Student: The target is a Bacteroidota arsenate reductase: MHLRNEELTLLYNANNSRDRQTLAMAMTITSHINKQEVNSVNISGTMFRLMVDRLQTDPKRLLNKADLEYQRIHRGSEYNTAIWLEAIKRRPELLRAPVAMYRGKAIICDTPTSIFRLVGPASATA
The starting nanobody, numbered sequentially along its chain, is: QVQLQESGGGLVQAGGSLRLSCAASGTTFIIYAAGWYRQAPGKERELVAGILNDGSPAYADSVKSRFTISRDNAKNTVYLQMNSLKPEDTAVYYCAAVFAGDLRRLYWGQGTQVTVSS

Predicted structure:
Amino acid sequence: MHLRNEELTLLYNANNSRDRQTLAMAMTITSHINKQEVNSVNISGTMFRLMVDRLQTDPKRLLNKADLEYQRIHRGSEYNTAIWLEAIKRRPELLRAPVAMYRGKAIICDTPTSIFRLVGPASATA
Amino acid sequence: QVQLQESGGGLVQAGGSLRLSCAASGTTFIIYAAGWYRQAPGKERELVAGILNDGSPAYADSVKSRFTISRDNAKNTVYLQMNSLKPEDTAVYYCAAVFAGDLRRLYWGQGTQVTVSS
């Protein structure tokens, strides 16, 4: 299955109001949103790994360092996306901020308007 | 019935300014998030600026520092102040919004023409 450049993938916690704001901002970017909601059983591990691989920043910034689960999964510099995703599914608060991927780029949305950084010159609108 | 109505477009000389308005009607819900788009002839529609319910703005690089997006929740209206206009800014400008009561649907206005002469 090929990743569609016009589809926006958003990993987010629907119970978090700032994450819902991020989703609303994403809706102003495109109608084609792949919602990866962390409380859902349908989260794709393959998509999570791809999003982390496409980040231009330290992937550890995805995680809430004050959360006890962070200490359990991060001993030294070890990095394992499968362990991270399972931990986030158990404790959605471990996800510090939404992650968005659009047109092959992924960002951590430190603020709800951060998602706008994925917007460049318009692609095909059809 | 929910409607978005753009106004404020027109013809202006390069270096001039225009202020666009996007007023929501037919709903009791405030605009939760909104964006301004533009489409020039022969080009694809592009997002220009966005704004959240708390007033937090975002801008495309091409208009940063020249355009300012703002909102008035009492009037359920979003504004786009366009300064230092260039012929490249010539386009139909569209408002799009998501409302607090229905975060699943994006509503569109009909568009307003902006023409910048050199």
């Amino acid at each position: 299955m090929h990743l569609r450049n016009e589809e926006l993938t958003l990993l987010y916690n629907a119970n978090n109001s700032r994450d819902r704001q991020t989703l609303a901002m994403a809706m102003t970017i495109t109608s084609h949103i792949n919602k990866q909601e962390v409380n859902s059983v349908n989260i794709s591990g393959t998509m999570f790994r791809l999003m982390v691989d496409r980040l231009q920043t330290d992937p550890k910034r995805l995680l809430n360092k004050a959360d006890l689960e962070y200490q359990r999964i991060h001993r030294g510099s070890e990095y394992n996306t499968a362990i991270w995703l399972e931990a986030i599914k158990r404790r959605p608060e471990l996800l510090r901020a939404p992650v968005a991927m659009y047109r092959g780029k992924a960002i951590i949305c430190d603020t709800p308007t951060s998602i706008f950084r994925l917007v460049g010159p318009a692609s095909a609108t059809a | 019935q929910v409607q978005l109505q753009e106004s404020g477009g027109g013809l202006v000389q390069a270096g001039g300014s225009l202020r666009l308005s996007c007023a929501a009607s037919g709903t009791t819900f405030i605009i939760y998030a909104a964006g301004w788009y533009r489409q020039a002839p022969g080009k694809e529609r592009e997002l220009v600026a966005g704004i959240l319910n708390d007033g937090s703005p975002a801008y495309a690089d091409s208009v940063k520092s020249r355009f300012t997006i703002s909102r008035d929740n009492a009037k359920n209206t979003v504004y786009l102040q366009m300064n230092s206009l260039k012929p490249e800014d010539t386009a139909v400008y569209y408002c799009a919004a998501v409302f607090a009561g229905d975060l699943r649907r994006l509503y569109w206005g009909q568009g307003t023409q902006v023409t910048v002469s050199s």
Where do they meet?

Tutor: Mainly on two helical stretches of the target. Binder Y32, A33, V98 and L106 lie against the one spanning R20 to I29, where binder Y37 and N53 add hydrogen bonds. Binder L47 and A58 meet the other, around P112 to F116, and L52 bridges both. All structures and binding outcomes here are computed, with no experiment behind them.

Student: Classify Y32->M with R104->H: enhancing, neutral or detrimental to affinity?

Tutor: Enhancing, as predicted. In CDR1, flexible M32 keeps tyrosine's contacts with target Q21 and A24 and also reaches R20. In CDR3, H104 hydrogen-bonds to target K35, whereas arginine only grazed M27. Either could help, and this mutant becomes the parent.

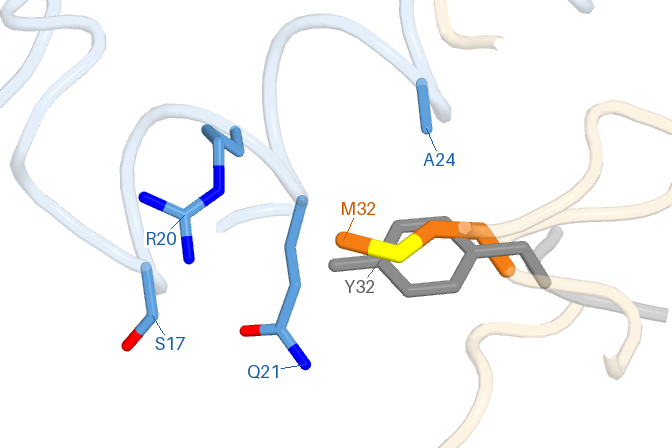
Y32->M beside target R20, Q21 and A24, with the old side chain gray, the new orange and the target's residues blue. The close-ups each come from a single predicted structure, whose polar contacts are dashed; a bond that most other predictions lack is treated as absent in the text.

Student: With A58->D and Y59->F, is binding tightened or loosened?

Tutor: Greatly loosened, by the look of the model. These CDR2 replacements add a salt bridge and a backbone hydrogen bond to target R117, but the pose shifts. Burying aspartate's charge against target T113 and F116 may cost more than the bonds repay. The parent stays.

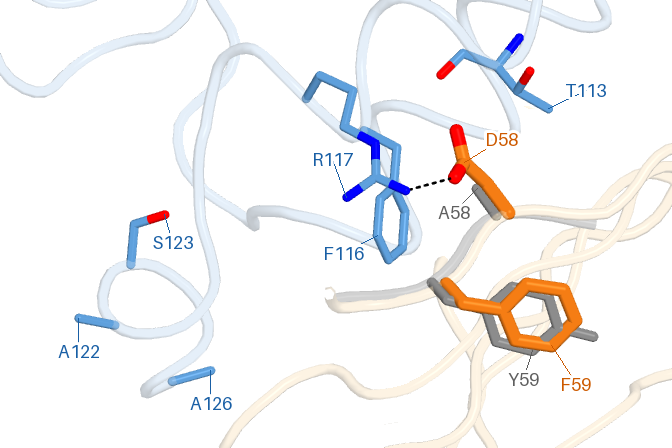
A58->D and Y59->F near target T113, F116 and R117.

Student: Is the L103->V, H104->Q mutant worse at binding than the parent?

Tutor: Yes, it is predicted to be far worse. Q104 retains the bond to target K35, but the shorter V103 loses leucine's hold on target R20. The binder shifts, and its M32 leaves target A24. Lost reach at 103 is a plausible cause.

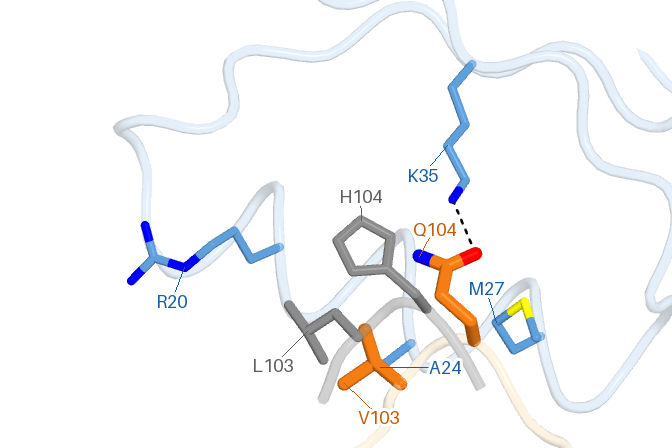
L103->V and H104->Q near target R20, M27 and K35.

Student: Tell me what Y59->W with R105->W does to affinity.

Tutor: It leaves predicted affinity about unchanged, so neither is kept. Before and after, position 59 only brushes target F116, and 105 target M27. The larger rings find little to grip.

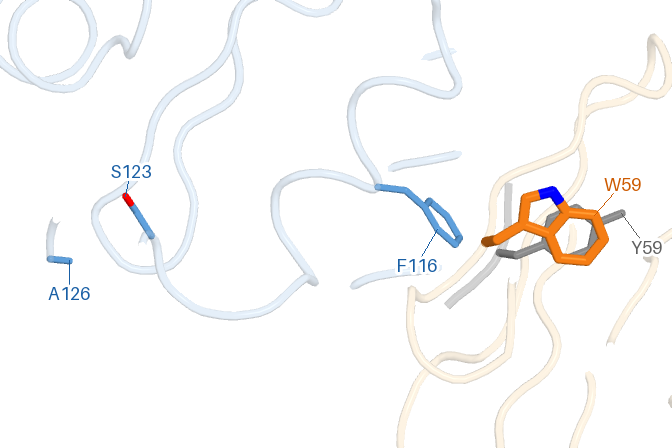
Y59->W near target F116, S123 and A126.

Student: Say we engineer in A33->F. Gain, loss or no real change?

Tutor: A large predicted loss, with no reliable pose. Binder A33 sits directly against target A24, probably leaving no room for a ring.

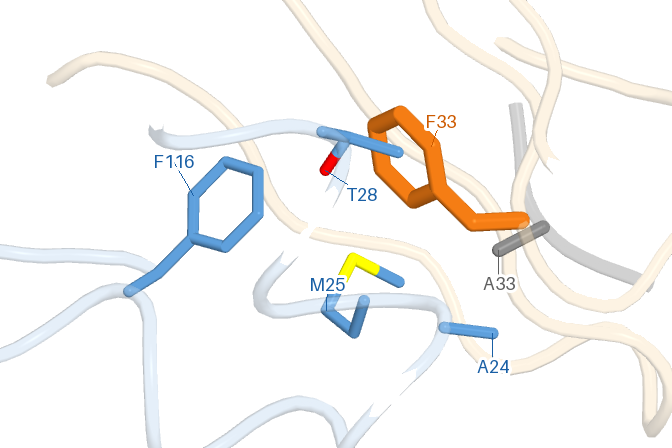
A33->F laid onto the parent's pose, near target A24, M25 and T28.

Student: How would you classify M32->G with H104->R?

Tutor: Detrimental, in the prediction. Glycine gives up methionine's packing on target R20, Q21 and A24, while arginine loses the bond to target K35. Both earlier additions disappear together, so we cannot apportion the blame.

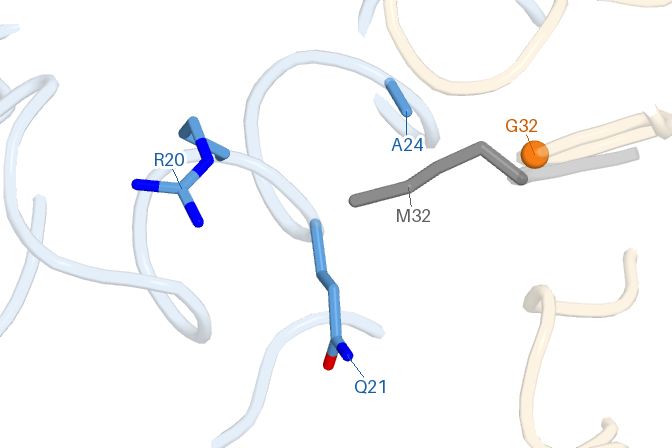
M32->G beside target R20, Q21 and A24.

Student: Does G35->T tighten or loosen binding?

Tutor: The model suggests it tightens it. This CDR1 glycine hardly reached target T28, but threonine's hydroxyl can hydrogen-bond to it. The pose adjusts, bringing binder L103 onto target L23 and easing binder L106 off M27. Filling a gap with a small polar group seems useful here, and this is the new parent.

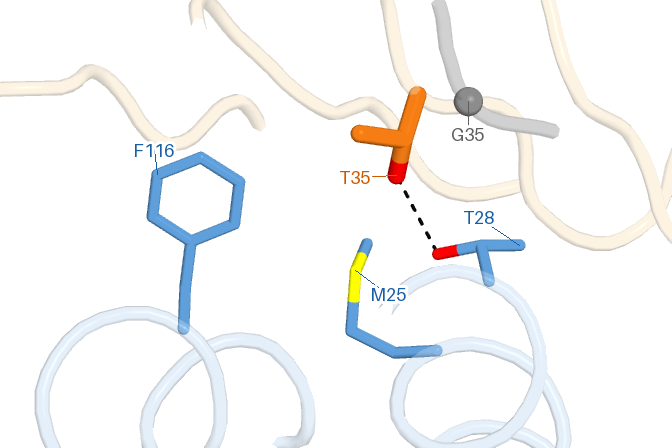
G35->T near target M25, T28 and F116.

Student: Does M32->Y with T35->G bind worse than the parent?

Tutor: Yes, far worse by prediction. These reversions remove packing on target R20 and the T35 bond to T28. Binder A33 also parts from target M25, and L103 from L23. We keep M32 and T35.

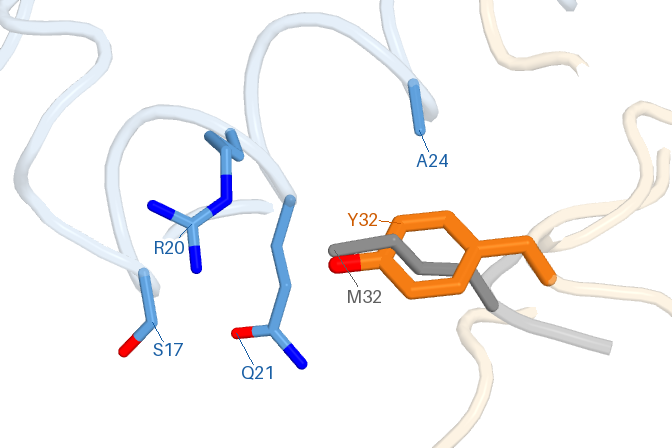
M32->Y beside target R20, Q21 and A24.

Student: What do L52->M and D54->Y do to affinity?

Tutor: They lower it sharply in the model. M52 loses leucine's contact with target T113. Y54 now packs against and bonds to target Q21, but binder N53 loses its own bond there, and contacts with target R20 and L23 go too. The new bond apparently comes at its neighbours' expense.

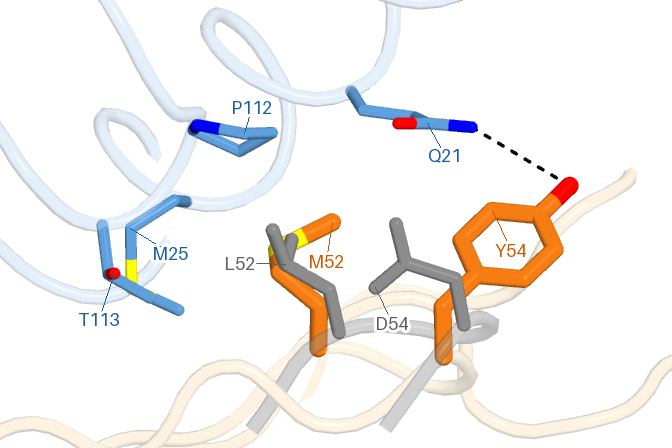
L52->M and D54->Y near target Q21, M25, P112 and T113.

Student: Suppose we introduce A58->V and L106->V. Gain, loss or no real change?

Tutor: A predicted gain. V58 offers target T113 and F116 more nonpolar surface than alanine did. In CDR3, V106 retreats from target T28, and binder V98 now packs there. Their separate effects are unknown, and both enter the parent.

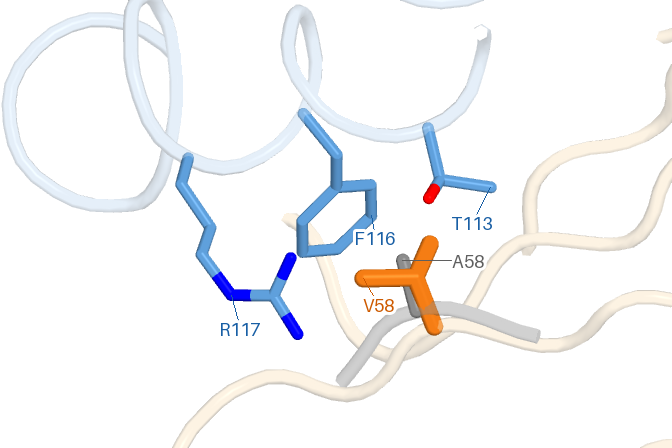
A58->V near target T113, F116 and R117.

Student: Is L52->F enhancing, neutral or detrimental?

Tutor: Strongly detrimental, as modelled. The ring still meets target M25, P112 and T113 but loses Q21. Its flat bulk may fit poorly between the helices.

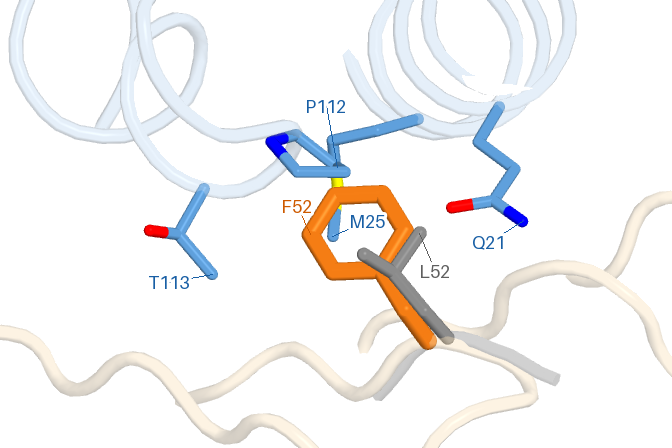
L52->F among target Q21, M25, P112 and T113.

Student: With G50->F and V58->H, is binding tighter or looser?

Tutor: Much looser, going by the prediction. Unlike glycine, F50 packs on target M25, T113 and F116, while H58 keeps valine's partners. But binder A33 and L52 lose target M25, and L47 loses I29. The added bulk may wedge the surfaces apart.

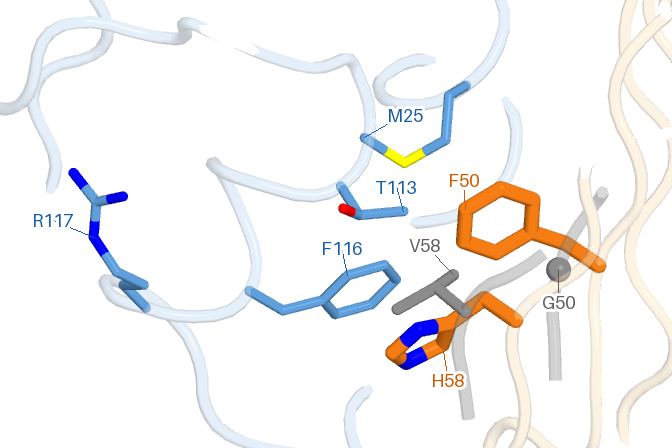
G50->F and V58->H near target M25, T113 and F116.

Student: Is the L52->I, R105->I mutant a worse binder than the parent?

Tutor: No, it is predicted to be equivalent, and the parent stays. Position 105 still only skims target M27. I52 keeps target M25 and P112 but loses Q21 and T113. Lost contacts alone therefore don't explain the earlier results at 52; a compact, branched shape may matter more.

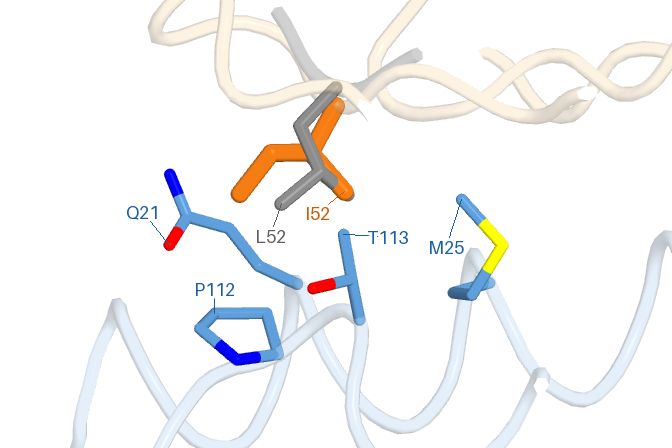
L52->I among target Q21, M25, P112 and T113.

Student: Tell me what H104->R alone does to affinity.

Tutor: It leaves it essentially unchanged in the model. In this parent, H104 only grazes target M27 and K35, so arginine has no bond to forfeit. Histidine stays, though it appears dispensable here.

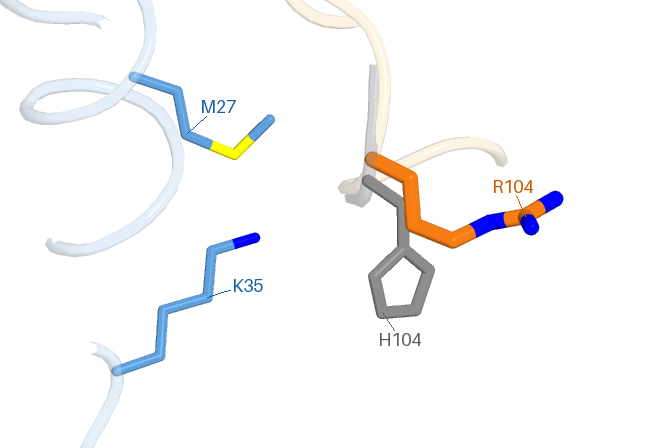
H104->R near target M27 and K35.

Student: Say we try A33->R with Y59->W. Gain, loss or neither?

Tutor: A heavy predicted loss, with no dependable pose. W59 was tolerated earlier, so suspicion falls on arginine, long and charged, where alanine nestled against target A24 and M25.

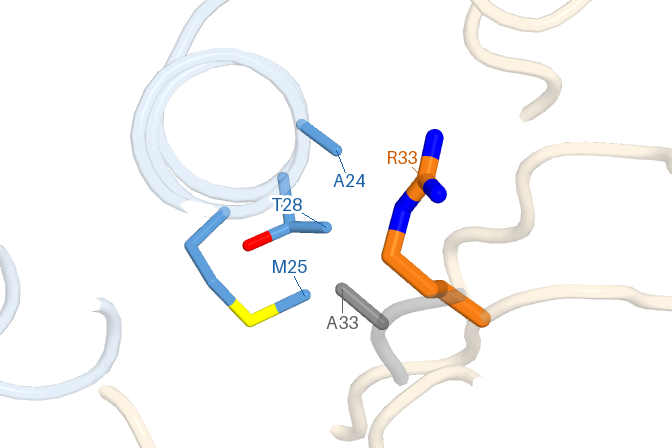
A33->R near target A24, M25 and T28.

Student: Classify the effect of V98->F.

Tutor: Very detrimental, by prediction. This CDR3 ring adds target M25 to valine's A24, M27 and T28, and the shifted pose gives binder T35 and Y37 new contacts. However, binder M32 and A33 both lose target A24, and A33 loses M25. The ring seems to lever CDR1 away.

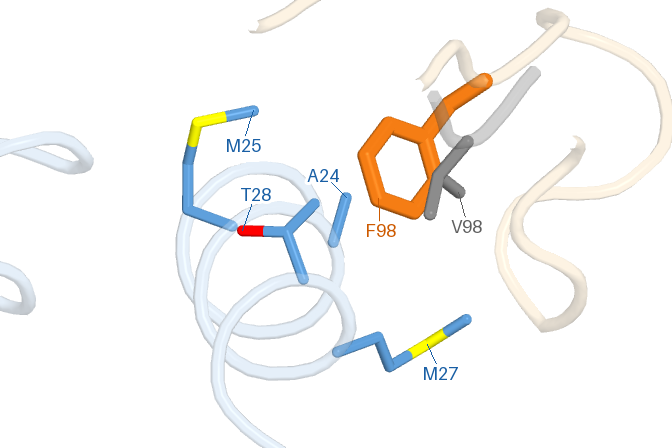
V98->F against target A24, M25, M27 and T28.

Student: Do G50->V and L103->G tighten or loosen binding?

Tutor: They are predicted to loosen it severely, leaving no trustworthy pose. Valine may crowd the space by target M25 and F116, while glycine removes the side chain that lay on target R20 and L23. Either could be responsible.

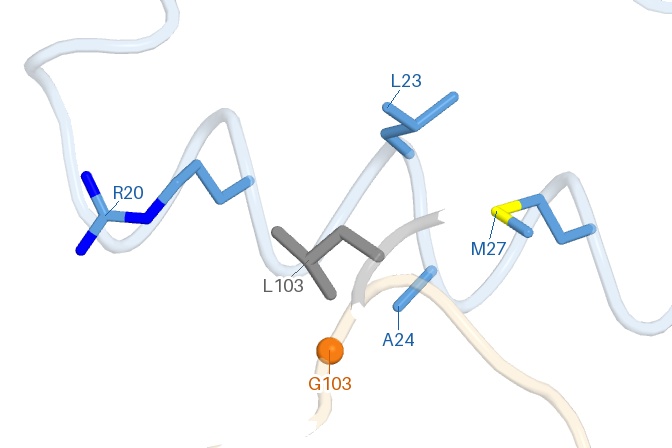
L103->G near target R20, L23, A24 and M27.

Student: Which design comes out best?

Tutor: The parent carrying Y32->M, G35->T, A58->V, R104->H and L106->V. It has a confidently modelled interface and is predicted to bind far better than the start. Its sequence is: QVQLQESGGGLVQAGGSLRLSCAASGTTFIIMAATWYRQAPGKERELVAGILNDGSPVYADSVKSRFTISRDNAKNTVYLQMNSLKPEDTAVYYCAAVFAGDLHRVYWGQGTQVTVSS

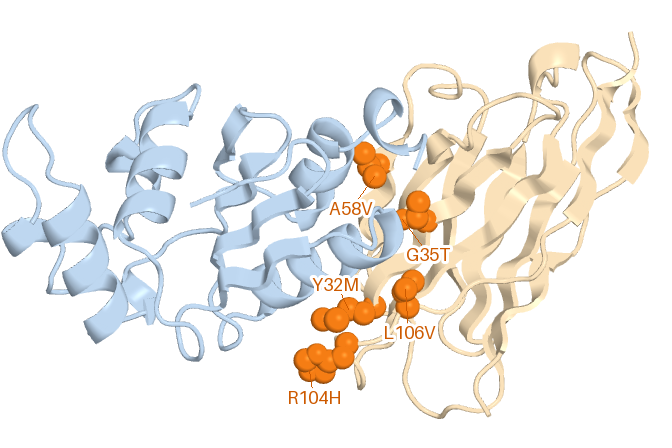
The final complex, with the target pale blue, the binder pale orange and side chains that differ from the start as orange spheres.

Student: What does this target want from a binder?

Tutor: The predictions favor close packing by modest nonpolar side chains. On the first helical stretch, binder M32 and L103 reach target R20, A33 fits against A24 and M25, and V98 covers A24, M27 and T28. Toward the second, they favor leucine or isoleucine at binder 52, with L47 and V58 against target F116. Hydrogen bonds run from binder T35 to target T28, Y37 to the T28 and I29 backbone, and N53 to Q21. Binder 59, 104 and 105 look more permissive.

The predictions disfavor bulk at binder 33 and 98, and a ring at 52. On weaker evidence from paired replacements, they also disfavor enlarging G50, shortening L103 or putting charged or polar groups at 58. An extra contact seems worthwhile only when the surrounding fit survives.